Designing a minibinder against a bacterial Rieske domain

A tryptophan on one of the target's loops is the landmark of this site, offering both a broad ring to pack against and a hydrogen-bond donor. The target is a bacterial Rieske domain-containing protein, and the binder is a 63-residue minibinder that meets it with two helices. All structures and binding changes described here are computed predictions, not measurements.

Target sequence: MTSSHSVRSTPTSHVVGRVDDLPPGSSTFVPVGKFGVGVYNVGGEFRAVTNYCPHRGGPLCVGRRYPVIEPSEPYQFEVSGEDEILKCPWHGWEFDLRDGVSEVGTKRIRMHRVRVEDGLVILEGV

Starting binder: QSERNIYLPLLYMLRDILDRLQGGEDLDYKYENVYDARGFIDRIENPAYKRELRRIADEIMRQ

Predicted starting complex, target first:
């Protein structure tokens, strides 16, 4: 049996980039972990998700983002403007980036903690 | 630059599938994932990205 000597300890925090380079609505892919992690700026808050759709393993982070459009007055609509919905490109499952829950509420994407320190966006626990 | 956010997630998915197949796993979903990935690969303009993704997709299908 080969030992795990070739596997170096993987840092649990990764510098993703500068806050100024990741404005609201932007995202970037961090090539860490088995599937990789997408880091998204959702209305000024960073959310990180594993690139794995719980439906059938599709590449979640290829997916497009959508806002929620809500009626308010008879002739008015409000757009969230945060593009908080991430839609898997394989079978169209939609997940809210704020809590990772699918639109039907029975599946959850794997999410990771993100913090901001000294103008840097830092991904934790991967 | 913008194609990186399509290329890398596809690359990681395809690499995982290939690694599992080479490890002897029987993945009943490999054809669906490769077929769907080819649609995205065809739209990639960066030739190095397209070439690498196609190479891995082709290798998966040889397994």
């Amino acid at each position: 049996m080969t030992s795990s000597h070739s596997v170096r300890s993987t840092p649990t925090s990764h510098v993703v980039g500068r806050v100024d380079d990741l404005p609201p609505g932007s995202s970037t892919f961090v090539p860490v972990g088995k599937f990789g992690v997408g880091v998204y700026n959702v209305g000024g808050e960073f959310r990180a998700v594993t690139n794995y759709c719980p439906h059938r393993g599709g590449p979640l982070c290829v997916g497009r983002r959508y806002p929620v459009i809500e009626p308010s007055e008879p002739y008015q609509f409000e757009v969230s403007g945060e593009d908080e919905i991430l839609k898997c490109p394989w079978h169209g499952w939609e997940f809210d980036l704020r809590d990772g829950v699918s639109e039907v509420g029975t599946k959850r994407i794997r999410m990771h903690r993100v913090r901001v320190e000294d103008g840097l966006v830092i991904l934790e626990g991967v | 630059q913008s194609e990186r956010n399509i290329y890398l997630p596809l690359l990681y998915m395809l690499r995982d599938i290939l690694d599992r197949l080479q490890g002897g796993e029987d993945l009943d979903y490999k054809y669906e994932n490769v077929y769907d990935a080819r649609g995205f690969i065809d739209r990639i303009e960066n030739p190095a990205y397209k070439r690498e993704l196609r190479r891995i997709a082709d290798e998966i299908m040889r397994q």

In the starting model, binder helix 1 runs past the target's strand S27–F29, its P31–F35 loop, and P59, C61 and V62. Helix 2 gathers around the tryptophan, target W90. Each trial makes one or more substitutions in the template, the best design so far, and is compared with it.

Trial 1. The P9L/M13E variant's predicted affinity for the target decreases sharply. In the template, both residues make nonpolar contacts from helix 1: P9 with target F29, C61 and V62, and M13 with target P59 and W90. The backbone of P9 also hydrogen-bonds to target N51. The variant has no reliable pose, so its contacts are unknown. Leucine may crowd the proline's space, and glutamate would put a charge against nonpolar rings, but the effects cannot be separated.

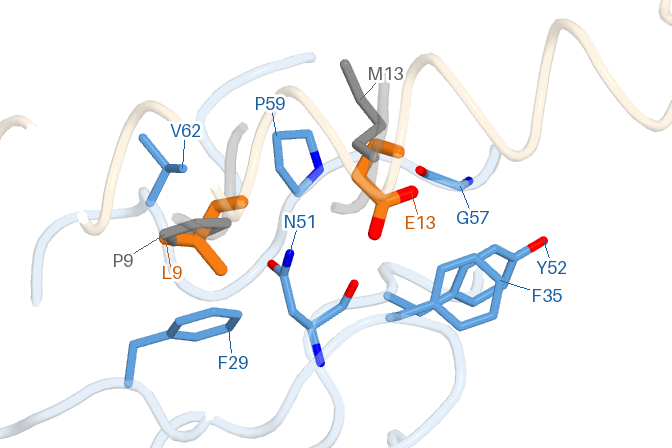
P9L/M13E near target F29, N51, P59 and V62, with old side chains in gray, new ones in orange and target residues in blue. These views use one predicted model apiece and draw its polar contacts as dashes; the text goes by what most predictions agree on, which may be fewer bonds.

Trial 2. With L8F/L10V included, the binder is expected to underperform the template by a wide margin. Binder L8 rests on target F29, and L10 on target P59 and V62. Again the model cannot place the variant with confidence. Both substitutions stay hydrophobic, which suggests that shape matters at one or both positions. Valine, for instance, has less reach than leucine and is less at home in a helix.

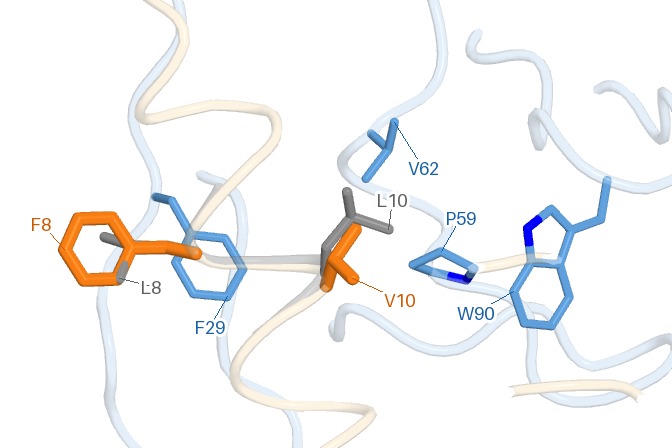
L8F/L10V with target F29, P59, V62 and W90.

Trial 3. With A37G, the computed affinity of the binder for the target falls. The methyl group of A37, in helix 2, lies against target W90, and glycine leaves only a marginal contact. Binder E32 gains a salt bridge to target R56, evidently without making up the difference. In this template, the lost packing or glycine's greater flexibility may be the cost.

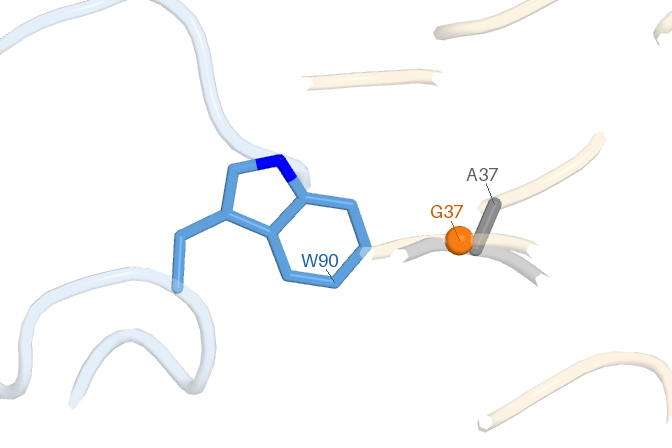
A37G beside target W90.

Trial 4. D36Y is predicted to help binding. Both residues pack against target W90 from helix 2, but tyrosine offers an aromatic face where aspartate offers a short, charged side chain, a likely reason for the gain. Binder I6 also comes to touch target V62. The salt bridge from binder E32 to target R56 appears too, though trial 3 shows that it does not ensure an improvement. The D36Y design becomes the template.

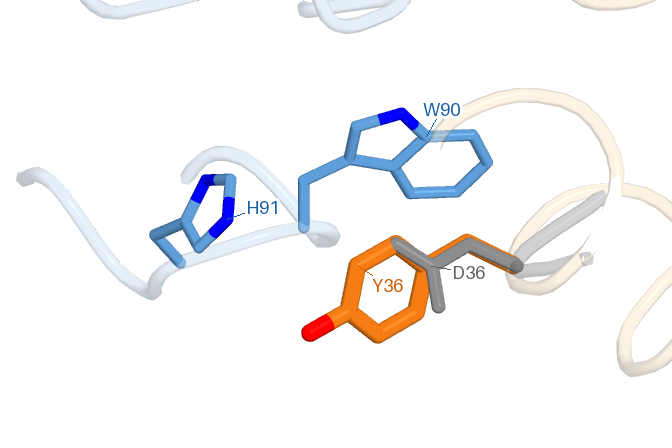
D36Y with target W90 and H91.

Trial 5. The R4M/P9N variant's modelled affinity drops steeply. Binder R4 hydrogen-bonds to the backbone of target F29, whereas methionine makes no lasting contact. N9 keeps the proline's partners and adds a hydrogen bond to target N51, but it brings a polar amide into mostly nonpolar surroundings. Binder N5 loses its bonds to the backbone of target S27 and F29, and I6 leaves target V62. The start of helix 1 appears to loosen, through either substitution or both.

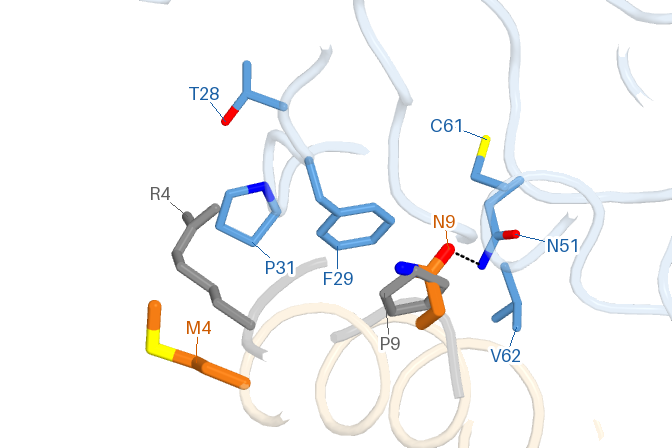
R4M/P9N with target T28, F29, N51, C61 and V62.

Trial 6. A binder carrying E32T/F40L is predicted to fall far short of the template. Threonine gives up both the salt bridge to target R56 and the hydrogen bond to target H91 that E32 makes. Leucine only grazes target V62, P89 and W90, which the ring of F40 packs against. Binder I6 and L10 also lose V62, while N33 gains packing on W90. Both new side chains seem too small for their places, and either could explain the result.

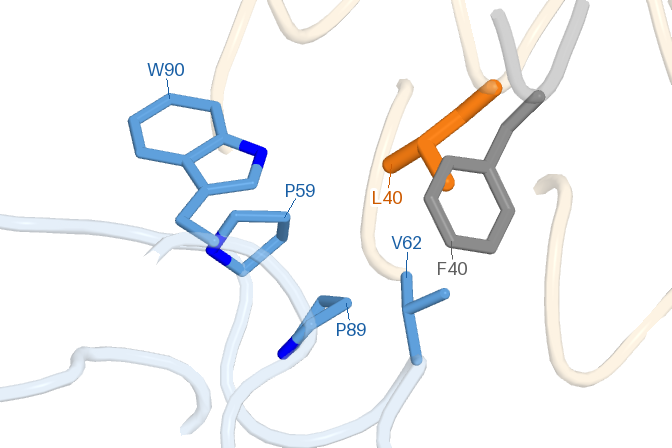
F40L with target P59, V62, P89 and W90.

Trial 7. With L27D/N33H, predicted affinity rises. Binder position 27 lies in a loop and has no persistent target contact as either residue. In helix 2, H33 keeps the asparagine's hydrogen bond to target W90, adds a bond to the backbone of target R56 and packs on target G57. Binder Y29 also settles against R56. The contacts point to histidine, whose flat, polar ring can both bond and pack, although neither substitution is tested alone. Both are carried forward with D36Y as the new template.

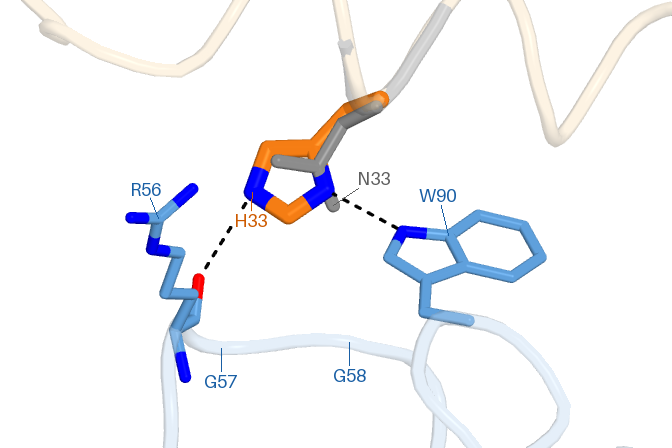
N33H with target R56, G57, G58 and W90.

Trial 8. L10I, evaluated on its own, hurts predicted binding badly. Isoleucine still touches target V62, but the rest of helix 1 rearranges. Binder M13 loses target W90 and D16 loses its salt bridge to target K34. New contacts, including binder Y12 on K34 and binder R20 with target Y52, do not compensate. Since the two side chains are isomers, shape is the likely cause: branching next to the backbone may change how the helix sits.

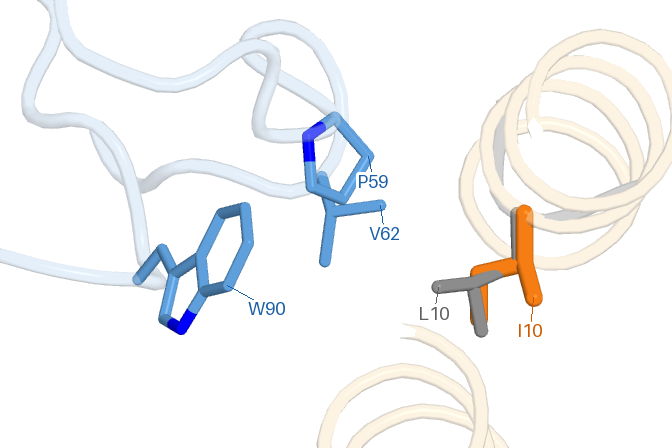
L10I with target P59, V62 and W90.

Trial 9. The F40Q variant's computed affinity decreases greatly. Of the phenylalanine's partners, glutamine keeps target P89 and loses V62 and W90. Further along, binder Y29 leaves target R56, E32 loses its bond to target H91, and H33 trades packing on target G57 for W90. Together with trial 6, this suggests that a large nonpolar ring at position 40 helps seat all of helix 2.

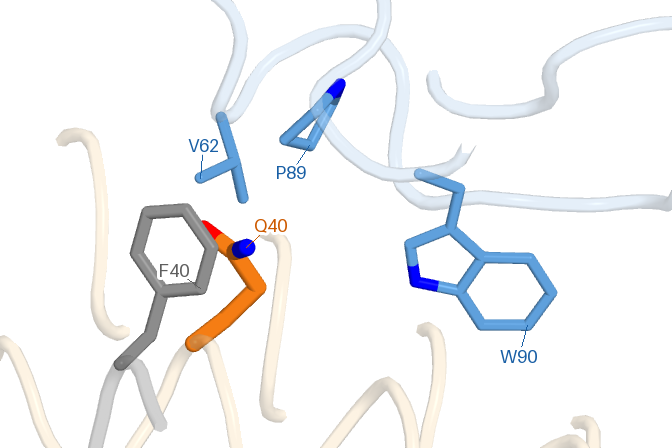
F40Q with target V62, P89 and W90.

Trial 10. With A37G, now made in the template containing Y36 and H33, the binder is expected to track the template closely. As in trial 3, glycine all but loses the contact with target W90, yet this time there is no clear penalty. Perhaps the larger neighbors now hold W90 well enough that the methyl group matters less. The template keeps A37.

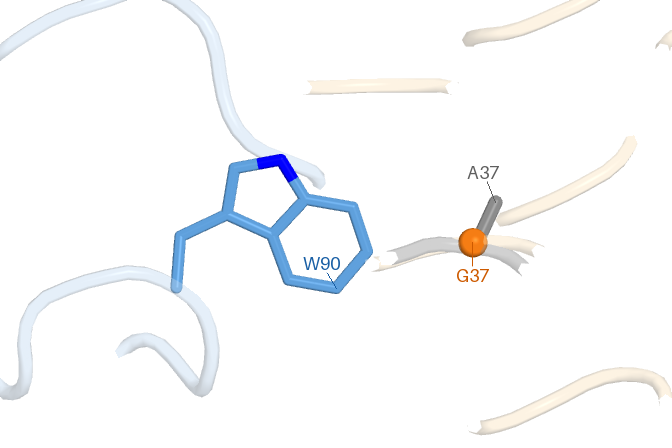
A37G next to target W90.

Trial 11. With L8I/L10W, modelled affinity falls a long way. I8 still packs on target F29, and W10 reaches target P59 as well as V62. Some contacts are gained, such as binder M13 on target G58. However, binder N5 loses its bond to the backbone of target S27, P9 leaves target C61, and Y12 leaves target F29. The bulky tryptophan may push helix 1 out of position, though a contribution from L8I cannot be excluded.

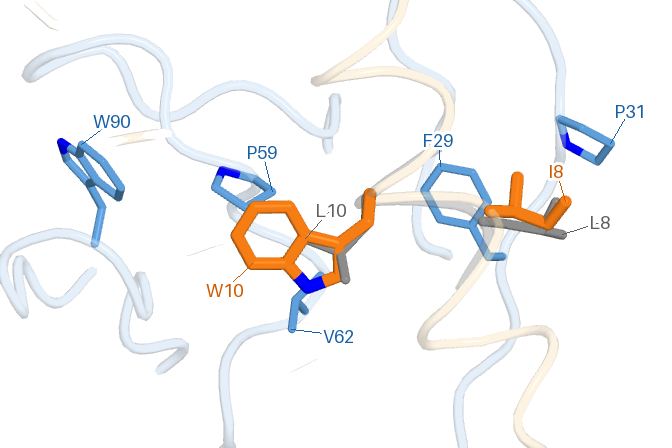
L8I/L10W with target F29, P31, P59, V62 and W90.

Trial 12. L10F/A37L is predicted to hurt binding severely. It enlarges both the side chain that meets target V62 and the small one lying against target W90. No dependable pose emerges, so crowding at either position is only a plausible explanation.

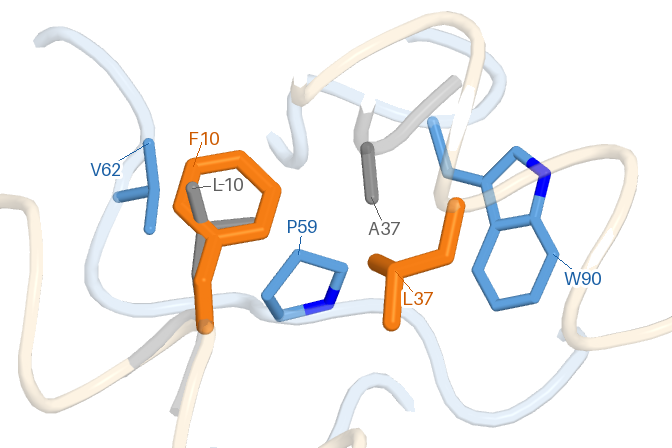
L10F/A37L with target P59, V62 and W90.

Trial 13. The L8F/Y12W variant's predicted affinity is roughly maintained. F8 packs on target F29 as leucine does. W12 keeps target P31 and F35, gives up F29 and G36, and moves its hydrogen bond from the backbone of target P31 to that of G33. Binder D16 shifts its packing from target F35 to K34. This side of helix 1 seems to have room for larger rings, which makes L10V the likelier cause of the loss in trial 2. Neither substitution is kept.

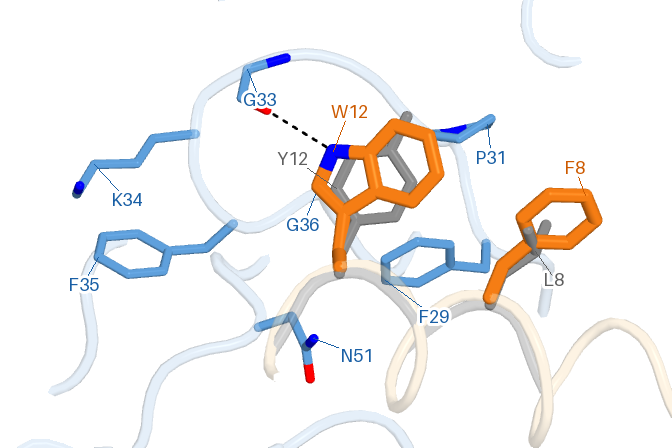
L8F/Y12W with target F29, P31, G33, K34 and F35.

Trial 14. With N5Q/E32R included, the binder is expected to do far worse than the template. Binder N5 bonds to the backbone of target S27 and F29, and E32 pairs with target R56 and H91. The variant's pose is too uncertain to interpret. Glutamine may be too long for the asparagine's bonding geometry, and arginine would face the like charge of R56.

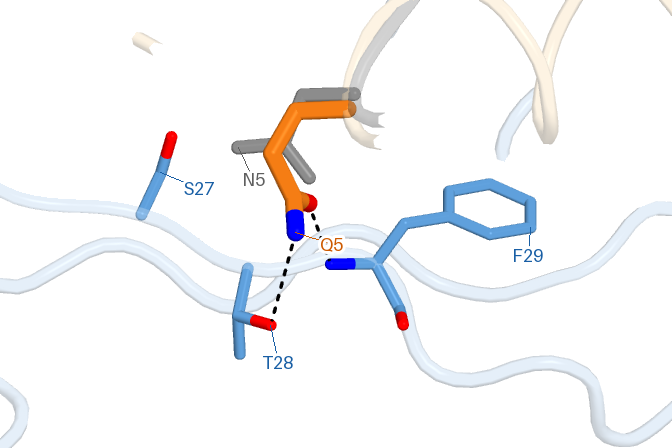
N5Q with target S27, T28 and F29.

Trial 15. With R4E/L10W, computed affinity falls heavily. Glutamate cannot donate the hydrogen bond that R4 makes to the backbone of target F29, and it finds no stable partner. W10 again spans target P59 and V62. Binder N5 loses its bonds to the target strand, and M13 slides from target W90 toward G57 and G58. The disturbance resembles those in trials 5 and 11, so both substitutions are suspect.

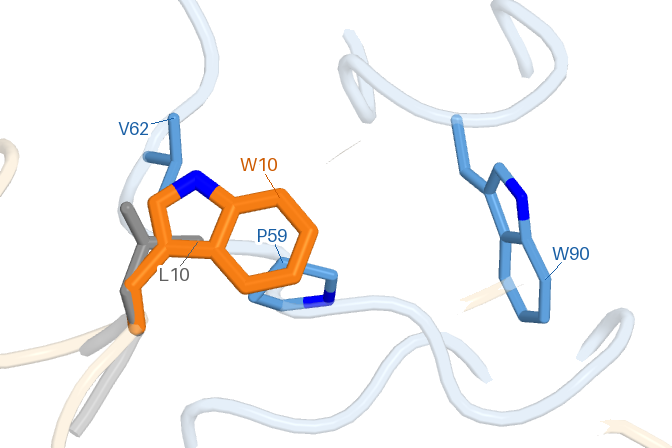
L10W with target P59, V62 and W90.

Trial 16. M13I neither helps nor hurts predicted binding appreciably. Isoleucine keeps target P59 and exchanges W90 for target F35, N51 and G58. Binder L10 picks up W90, Y36 touches target H91, and R20 no longer sits close to the like charge of target K34. One nonpolar arrangement appears to replace another of similar worth, and M13 stays.

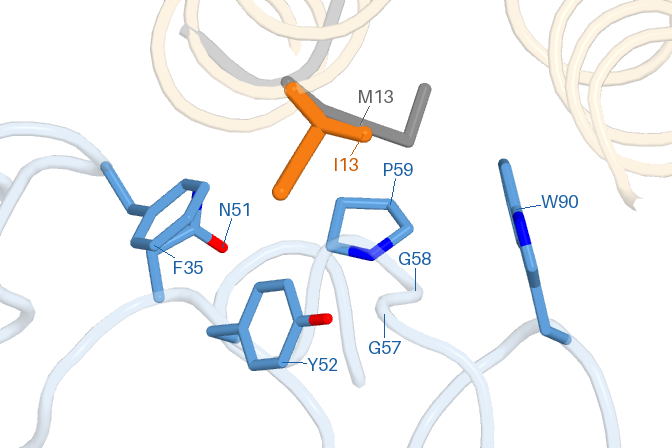
M13I with target F35, N51, G58, P59 and W90.

Trial 17. The Y29W variant's modelled affinity is about unchanged. From this binder loop position, either ring packs on target R56. Aromatic faces suit an arginine side chain, and the larger ring apparently adds little. The template keeps Y29.

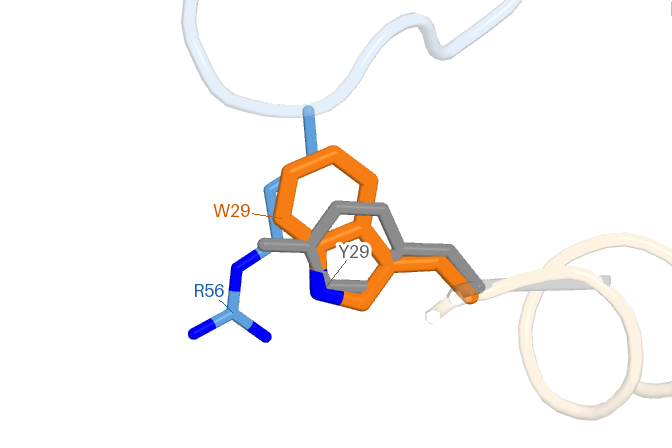
Y29W beside target R56.

The best design overall is the template from trial 7, L27D/N33H/D36Y. It is predicted to bind far better than the starting design, and its interface is modelled with confidence.

Final binder: QSERNIYLPLLYMLRDILDRLQGGEDDDYKYEHVYYARGFIDRIENPAYKRELRRIADEIMRQ

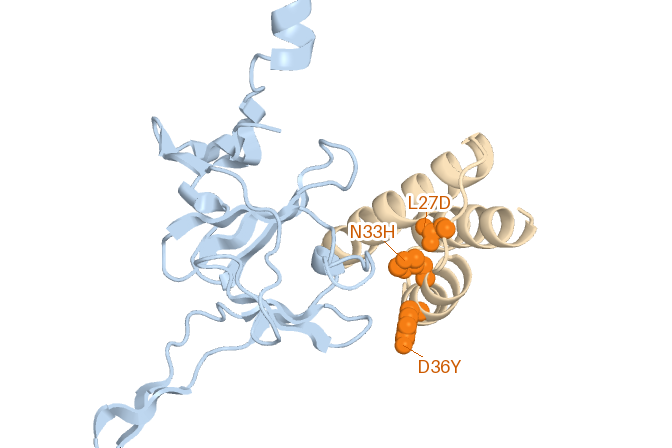
The final complex, with the target in pale blue, the binder in pale orange and the side chains that differ from the start as orange spheres.

The predictions favor a binder that surrounds target W90 with rings. On helix 2, that means tyrosine at 36, phenylalanine at 40 to span target V62, P89 and W90, and probably histidine at 33 to bond with W90 and the backbone of target R56. They also favor keeping a small residue at binder position 37 and glutamate at 32, facing target R56 and H91.

On helix 1, they favor leucine at 10 against target V62, since every variant replacing it is predicted to bind far worse, even with isoleucine alone. Binder P9 is best retained, as are R4 and N5 for their bonds to the target strand, although these are only changed in paired substitutions. There is more latitude at binder positions 8, 12, 13 and 29, where the nonpolar or aromatic alternatives in trials 13, 16 and 17 leave predicted affinity about level. The changes to avoid are altered branching or added bulk at 10, a smaller or polar side chain at 40 and, less certainly, charge at 13 or a positive residue opposite target R56.